Student: The target is phenol hydroxylase from Actinomycetes, possibly a single domain of it: MAIKSLGEYNFPSRSAAENYGDDQLVSVWFQDTLWFAAPVMFRAPRAMTWAEFKDQLFVPFAEEDPDYDPAAGRTWTLHGKPFEPQDGQSLADLGVRHKDVIGTRVAA

The starting nanobody, numbered sequentially along its chain, is: EVQLVESGGGLVQPGGSLRLSCAASGFTISDDFMSWVRQAPGKGLEWIGRIDDDGDIQYNPSLKSLVTISRDNSKNTLYLQMNSLRAEDTATYYCAKDGDYDSGIIIGSAFQYWGQGTTVTVSS

A model of the two together, with the target as the first chain:
């Protein structure tokens, strides 16, 4: 019996976590705009801080909406429930997992 | 080349159920992220949910108890099962193919390919 290791065709799907090393896929769903029809997906390090995530990924994309107001406060949800991420917390500290969807609205 | 054709819409009474289909050609649906989106008359687009290439599903939390997304890879077809329908579920329902997510930002709302939609009317 030899290992004829073509049986180790380990071709995980393109979105499988093992393809991302220390990164993960995370989505933002803009719940109060018509500009984005579905959650927007990003690749982000799990260790990325919330401040870095906002500045490097969220804001550049959110600015594609001509109605985006950078001065407006925002509320956030994770797993459909409100949460209050702090700028120094990493995505991992916040409990954000691979393929999670973060919801967002402009605060009143 | 890429085509998405929705079907299964129609008139249904409140409390009823429908299963919508999205037949895909020109690509393999199990290789991509696929979404269902709807538009009620006079309203904007509302995301219903998506299924990814692993078969993992994410739902709009406000619709999660009313809908089920599934697919049949042998038929290259995406499904949306809707239950307990109400007048507010009257809309045109679309399936959409997401873009490439390998190189950074993946823009789900920037779907390159949409079906023509199938209309569901729930009589009040």
């Amino acid at each position: 019996m030899a290992i004829k290791s073509l049986g180790e065709y380990n071709f995980p799907s393109r979105s499988a976590a093992e393809n991302y090393g220390d990164d993960q896929l995370v989505s933002v769903w803009f719940q109060d705009t018509l500009w984005f029809a579905a959650p927007v997906m990003f690749r982000a390090p799990r260790a990325m801080t919330w401040a870095e995530f906002k500045d490097q990924l969220f804001v550049p994309f959110a600015e594609e909406d001509p109605d985006y107001d950078p001065a407006a406060g925002r509320t956030w949800t994770l797993h459909g429930k409100p949460f209050e991420p702090q700028d120094g917390q990493s995505l991992a500290d916040l409990g954000v997992r691979h393929k999670d969807v973060i919801g967002t609205r402009v605060a009143a | 080349e890429v085509q998405l054709v929705e079907s299964g819409g129609g008139l249904v009474q409140p409390g009823g159920s429908l299963r919508l289909s999205c037949a895909a050609s020109g690509f393999t649906i199990s290789d991509d992220f696929m979404s269902w989106v709807r538009q009620a008359p006079g309203k904007g687009l509302e995301w219903i949910g998506r299924i990814d290439d692993d078969g993992d599903i994410q739902y709009n939390p406000s619709l999660k108890s009313l809908v089920t997304i599934s697919r049949d890879n042998s038929k290259n077809t995406l499904y949306l099962q809707m239950n307990s329908l109400r007048a507010e579920d009257t809309a045109t329902y679309y399936c959409a193919k997401d873009g490439d997510y390998d190189s950074g930002i993946i823009i789900g709302s920037a779907f390159q390919y949409w079906g023509q939609g199938t209309t569901v009317t729930v009589s009040s």

Tutor: All the structures and binding effects we discuss are computed predictions, not experimental findings.

Student: The binder's Arg50, in CDR2, hydrogen-bonds to target Ser27. Is Arg50Tyr favourable or unfavourable for binding?

Tutor: Unfavourable, by prediction. Tyrosine loses that hydrogen bond and only grazes target Ser27, Met41, Lys99 and Val101. Its rigid ring probably cannot place a donor where the flexible arginine does. The starting design remains our baseline, the best so far.

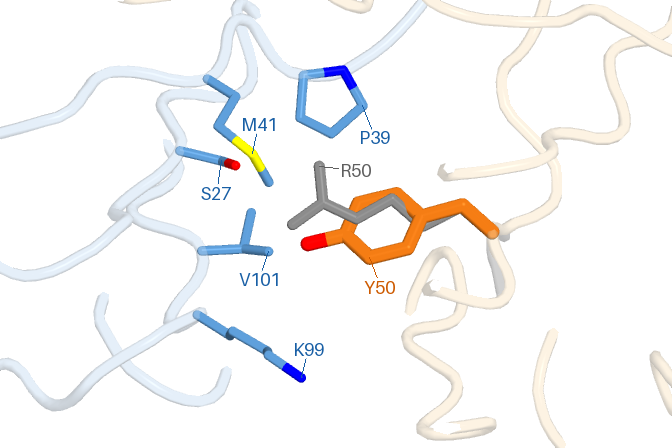
Arg50Tyr, with the old side chain gray, the new one orange, and target Ser27, Pro39, Met41, Lys99 and Val101 blue. The close-ups each come from a single predicted structure, whose polar contacts are dashed; the text follows the consensus of the predictions, so the two can differ.

Student: Asp56, also in CDR2, makes only slight contact with target Lys99. What's the effect of Asp56Trp?

Tutor: Neutral, in the model. Tryptophan is just as loosely associated with Lys99, so its extra surface apparently finds nothing to cover. The baseline keeps Asp56.

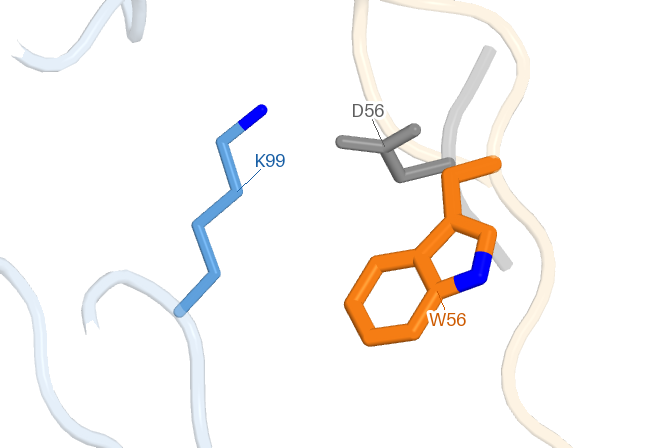
Asp56Trp beside target Lys99.

Student: Is Ser35Gly + Arg50Lys + Asp52Asn likely to be harmful? In the binder, Ser35 skims target Ala38, Arg50 bonds to Ser27, and Asp52 lies against Lys99 in a salt bridge.

Tutor: Yes, it is predicted to be harmful, and we drop it. Lys50 still bonds to Ser27, but Gly35 has no stable contact, and Asn52 touches Lys99 without pairing charges. Binder Asp53 gains a bridge to Lys99, while Asp54 loses its hydrogen bonds to target Ser13 and Ser15. The rearranged polar network may be the cost, though no single mutation can be blamed.

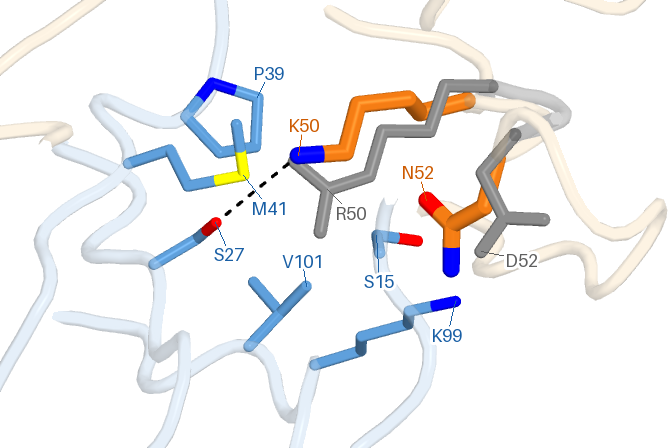
Arg50Lys + Asp52Asn among target Ser15, Ser27, Met41 and Lys99.

Student: Binder Asp54 hydrogen-bonds to target Ser13 and Ser15 and forms a salt bridge with Lys99. Is Asp54Thr favourable or unfavourable?

Tutor: Neither; the prediction looks neutral. Threonine rests against target Ser13, Ser15 and Ala16 and hydrogen-bonds to Lys99. That packing plausibly offsets the lost polar interactions. The baseline is unchanged.

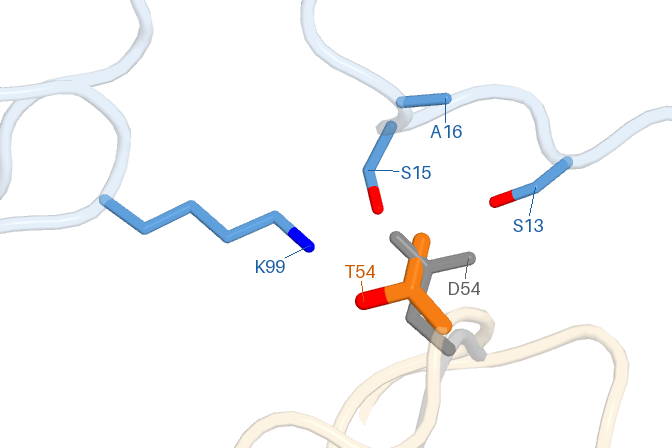
Asp54Thr with target Ser13, Ser15, Ala16 and Lys99.

Student: Gln58 in CDR2 brushes target Lys99 and Val101. What's the effect of Gln58Glu?

Tutor: Neutral, as computed, so Gln58 stays. Glutamate settles against Val101 but forms no salt bridge with Lys99, which may be why the added charge brings nothing. Elsewhere, binder Asp100 loses its bridge to target Arg14.

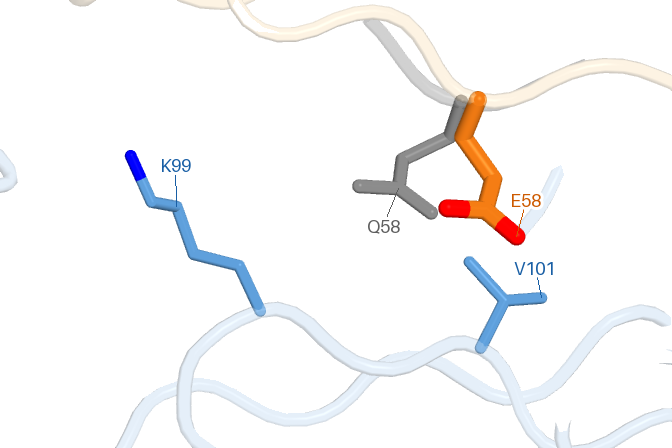
Gln58Glu near target Lys99 and Val101.

Student: Asp31 in CDR1 only just reaches target Arg14. Is Asp31Gln likely to hurt binding?

Tutor: No, it is predicted to help, and this variant becomes the baseline. Gln31 hydrogen-bonds to Arg14 through its own backbone. Binder Asp53 now leans on Arg14 too, and Arg50 gains a hydrogen bond to the backbone of target Pro39. Since the new bond at position 31 doesn't use the side chain, the benefit may come from how the loops settle.

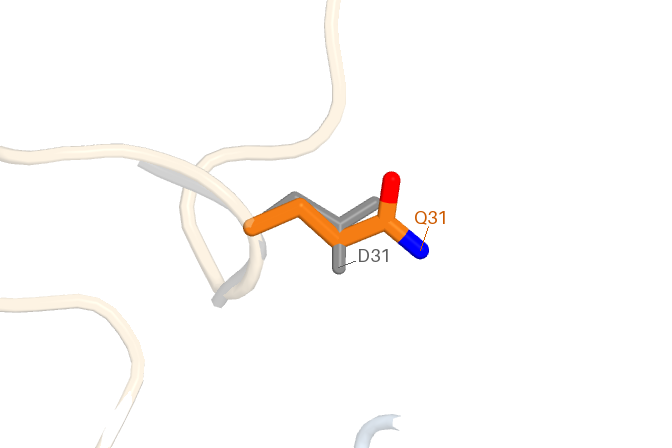
Asp31Gln, with no target residue close enough to be drawn.

Student: In CDR3, Ser109 and Phe111 have no lasting target contact, and Ala110 grazes target Trp35. Is Ser109Gly + Ala110Arg + Phe111Leu favourable or unfavourable?

Tutor: Favourable, in the prediction, and all three join the baseline. Arg110 lies against target Phe61 and forms a salt bridge with Glu64, Leu111 packs against Ala38, and Gly109 sits lightly by Ala38, Pro39 and Val40. Arginine seems suited to the target helix here, offering a long stem to the aromatic ring and a positive tip to the acid. Still, the gain belongs to the three together.

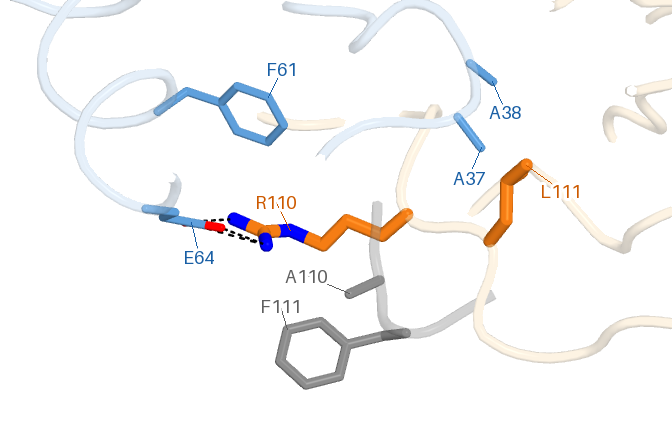
Ala110Arg + Phe111Leu with target Ala37, Ala38, Phe61 and Glu64, the old binder laid onto the new pose.

Student: Binder Ile106 now nestles against target Val40, Phe42 and Phe61. What does Ile106Phe do to binding?

Tutor: Neutral is the prediction. Of those three partners, phenylalanine keeps only Phe61. A larger ring against one residue may roughly match isoleucine's spread across the hydrophobic patch. We keep Ile106.

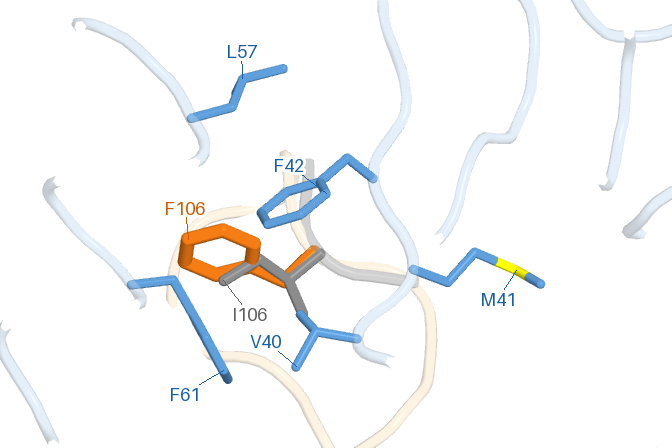
Ile106Phe amid target Val40, Met41, Phe42, Leu57 and Phe61.

Student: In CDR2, Asp53 hydrogen-bonds to target Arg14 and Ser15, Asp54 bonds to Ser13 and Ser15, and both Asp54 and Asp56 now pair with Lys99. Is Asp53Glu + Asp54Thr + Asp56Glu likely to be harmful?

Tutor: Yes, weaker binding is expected, so the baseline stands. Glu53 still bonds to the target's Ser13–Ser15 loop, but Thr54 hardly makes contact and Glu56 has no steady partner. Two salt bridges to Lys99 disappear, as does binder Gln31's bond to Arg14. Asp54Thr alone looks neutral on an earlier baseline, so the trouble may lie in the longer glutamates or in disturbing several neighbours at once.

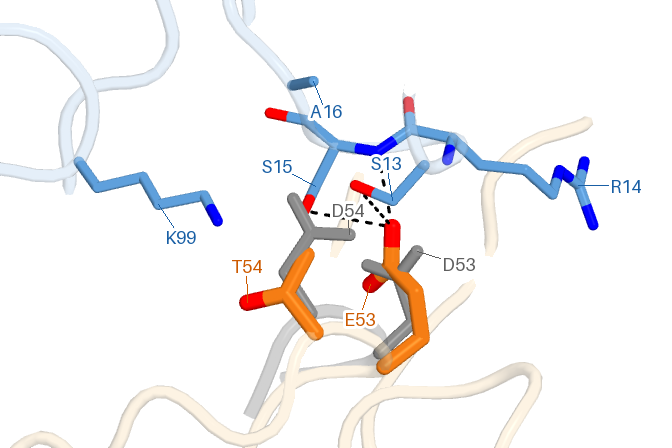
Asp53Glu + Asp54Thr with target Ser13, Arg14, Ser15, Ala16 and Lys99.

Student: Binder Asp52 pairs with target Lys99, Gly108 bonds backbone to backbone with Met41, and Arg110 engages Phe61 and Glu64. Is Asp52Thr + Gly108Tyr + Arg110Asn favourable or unfavourable?

Tutor: Unfavourable, as modelled, and it is set aside. Thr52 hydrogen-bonds to Lys99, and Tyr108 keeps the backbone bond while resting on target Arg14 and Met41. Asn110, however, loses hold of the helix. Giving up two salt bridges is a plausible cause, although the mutations' separate effects are unknown.

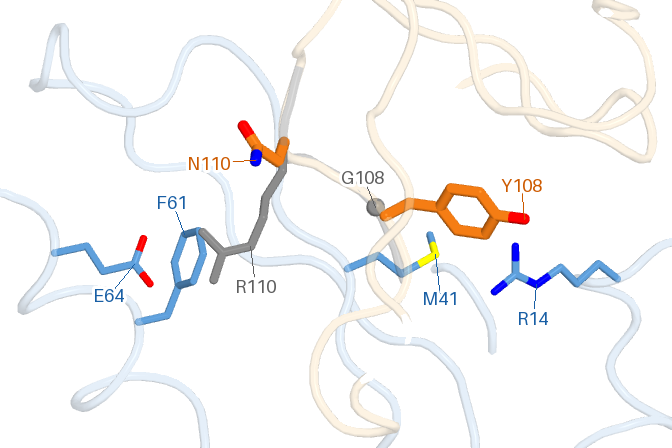
Gly108Tyr + Arg110Asn with target Arg14, Met41, Phe61 and Glu64.

Student: Gly104 in CDR3 has a marginal contact with target Arg43. What's the effect of Gly104Pro?

Tutor: Neutral, by prediction. Proline's contact with Arg43 is equally marginal, though binder Ile107 now reaches that residue. The loop seems to tolerate stiffening here without profiting, and Gly104 stays.

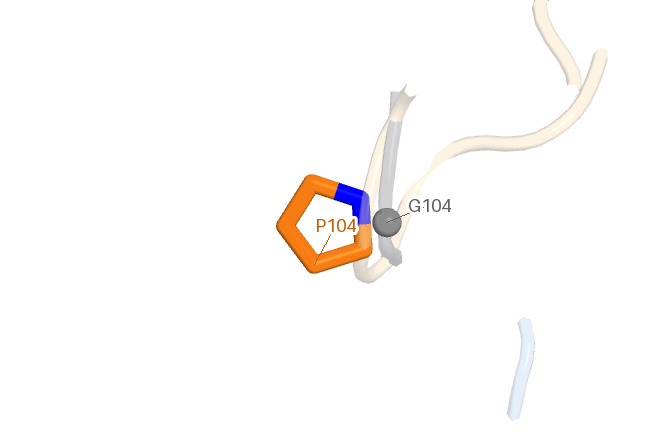
Gly104Pro, with no target residue near enough to appear.

Student: Binder Ile105 shares a backbone-to-backbone hydrogen bond with target Arg43, and Ile106 has its hydrophobic patch. Nearby, Tyr101 rests on target Arg14 and Ser15 and Gly109 skims Ala38 to Val40, while Asp53 bonds to Arg14 and Ser15. Is Asp53Thr + Tyr101Pro + Gly109Ala likely to be harmful?

Tutor: Yes, and the predicted loss is large, so none is kept. Thr53 still bonds to the target loop, Pro101 retains only Arg14, and Ala109 just brushes Ala38. The unmutated Ile106 loses target Val40 and Phe61. That suggests CDR3 is distorted, perhaps because introducing proline and replacing glycine both restrict the shapes a backbone can take.

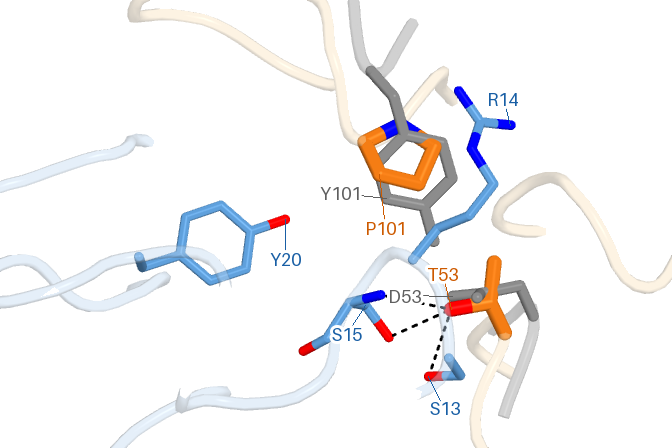
Asp53Thr + Tyr101Pro with target Ser13, Arg14, Ser15 and Tyr20.

Student: Is Asp53Thr alone favourable or unfavourable? The aspartate bonds to the backbone of target Arg14 and Ser15, and to the Ser15 side chain.

Tutor: Neither; it is computed to be neutral, and Asp53 stays. Threonine preserves those hydrogen bonds and adds one to target Ser13, so a short polar side chain seems sufficient. This points to Tyr101Pro, Gly109Ala or the combination as the source of the previous variant's large loss.

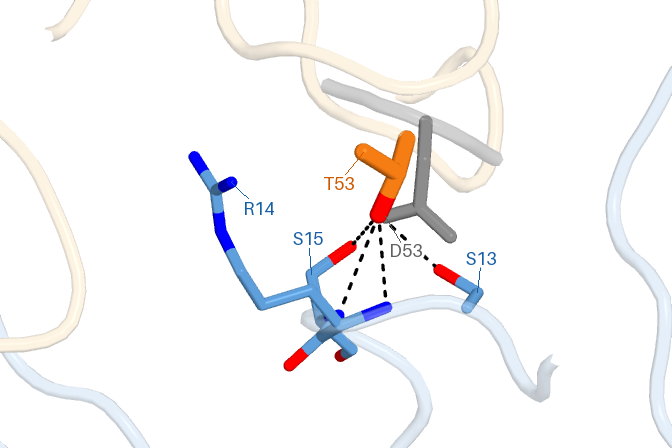
Asp53Thr beside target Ser13, Arg14 and Ser15.

Student: Back to binder Ile105 and its backbone bond to target Arg43: what's the effect of Ile105Pro?

Tutor: Neutral, in the model. The bond survives, presumably through the residue's carbonyl, since proline has no amide hydrogen to donate. Pro105 also meets target Leu57, but binder Leu45 loses Ala37 and Tyr101 loses Ser15. These changes may cancel, and the baseline keeps Ile105.

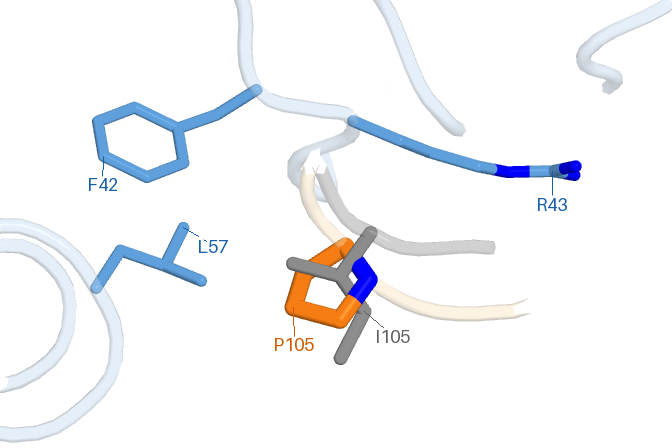
Ile105Pro with target Phe42, Arg43 and Leu57.

Student: Binder Gln31 touches target Phe11 and bonds to Arg14. Gln58 touches Val101 and bonds to the Lys99 backbone, and Ile107 lies on Leu25 and Met41, with a backbone bond to the latter. Is Gln31Leu + Gln58Met + Ile107Phe likely to hurt?

Tutor: Yes, it is predicted to, and the baseline holds. Phe107 keeps isoleucine's contacts and adds target Tyr20 and Arg43, but Leu31 loses Phe11 and Met58 loses the bond to Lys99. Those losses may outweigh the added packing, or the ring may fit poorly; the contacts don't settle it.

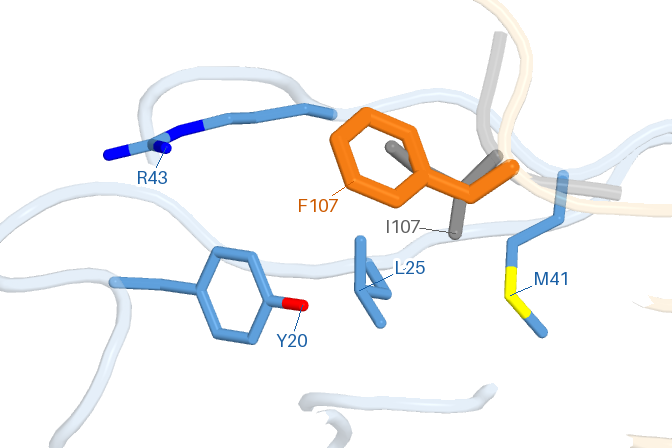
Ile107Phe among target Tyr20, Leu25, Met41 and Arg43.

Student: Is Gln58Ile + Gly109Asn + Arg110Ser favourable or unfavourable? Binder Gln58 contacts target Lys99 and Val101, Gly109 lies loosely along Ala38 to Val40, and Arg110 holds Phe61 and Glu64.

Tutor: Unfavourable, by prediction, so we leave it. Ile58 keeps only Val101, Asn109 grazes Phe61, and Ser110 has no stable partner. Binder Arg50 also loses target Pro39 and Met41. As with Arg110Asn, a short neutral side chain probably cannot reach the helix, though neither replacement appears on its own.

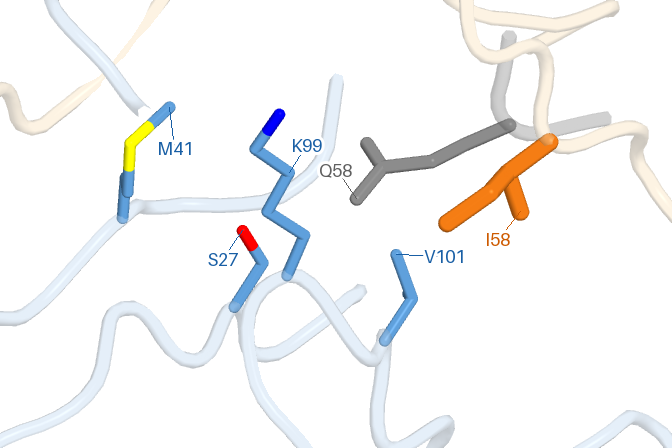
Gln58Ile with target Ser27, Met41, Lys99 and Val101.

Student: Binder Gly108 meets target Met41 through a backbone-to-backbone hydrogen bond. What's the effect of Gly108Ala?

Tutor: Positive, as predicted, and it enters the baseline. Alanine keeps the hydrogen bond and also packs against Met41. Its methyl group probably fills a small gap and may steady the backbone pairing. That apparently outweighs a few contacts lost elsewhere, including binder Gln58's bond to target Lys99.

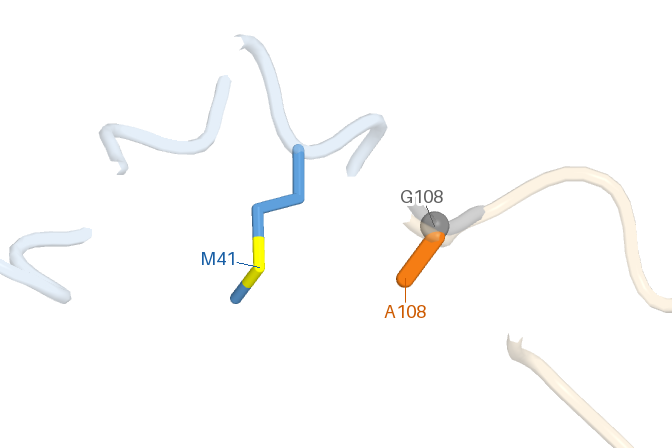
Gly108Ala beside target Met41.

Student: Which design is best overall?

Tutor: The one carrying Asp31Gln + Gly108Ala + Ser109Gly + Ala110Arg + Phe111Leu. It is predicted to bind far better than the start, with a confidently modelled interface: EVQLVESGGGLVQPGGSLRLSCAASGFTISQDFMSWVRQAPGKGLEWIGRIDDDGDIQYNPSLKSLVTISRDNSKNTLYLQMNSLRAEDTATYYCAKDGDYDSGIIIAGRLQYWGQGTTVTVSS

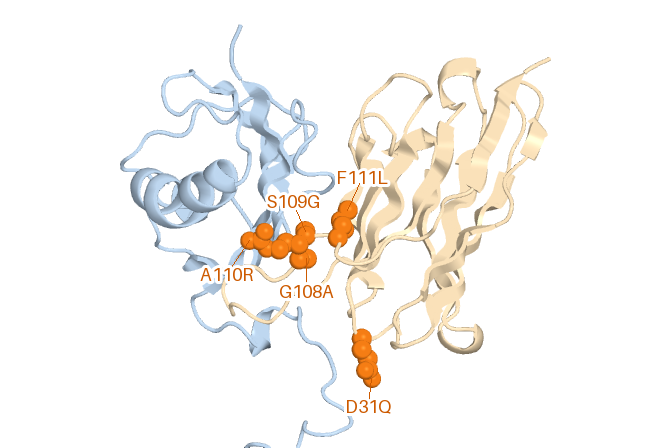
The whole final complex, with the target pale blue, the binder pale orange and the side chains that differ from the start as orange spheres.

Student: So what does this target want from a binder?

Tutor: The predictions favour a CDR3 that pairs its backbone with the target strand at Met41 and Arg43, using binder positions 105, 107 and 108. Hydrophobic side chains surround that pairing: Ile106 on target Val40, Phe42 and Phe61, Ile107 on Leu25 and Met41, and a small alanine at 108 on Met41. As a group, they favour glycine at 109, arginine at 110 for target Phe61 and Glu64, and leucine at 111 for Ala37 and Ala38.

In CDR2 they favour polar residues: Arg50 for target Ser27 and the Pro39 backbone, aspartates at 52, 54 and 56 around Lys99, and short hydrogen-bonding side chains at 53 and 54 for the Ser13–Ser15 loop. Threonine is tolerated at either of those two singly. In CDR1, glutamine is preferred to aspartate at 31. Binder Phe33 covers target Ser15 and Met41, and framework Trp47 covers Trp29, Ala38 and Pro39, though no variant tests either.

The predictions argue against tyrosine at 50, and against combinations that shorten Arg110, strip salt bridges from target Lys99, or make 31 and 58 hydrophobic while enlarging 107. Above all, they disfavour the combination containing proline at 101 and alanine at 109, which appears to pull CDR3 partly off its hydrophobic patch.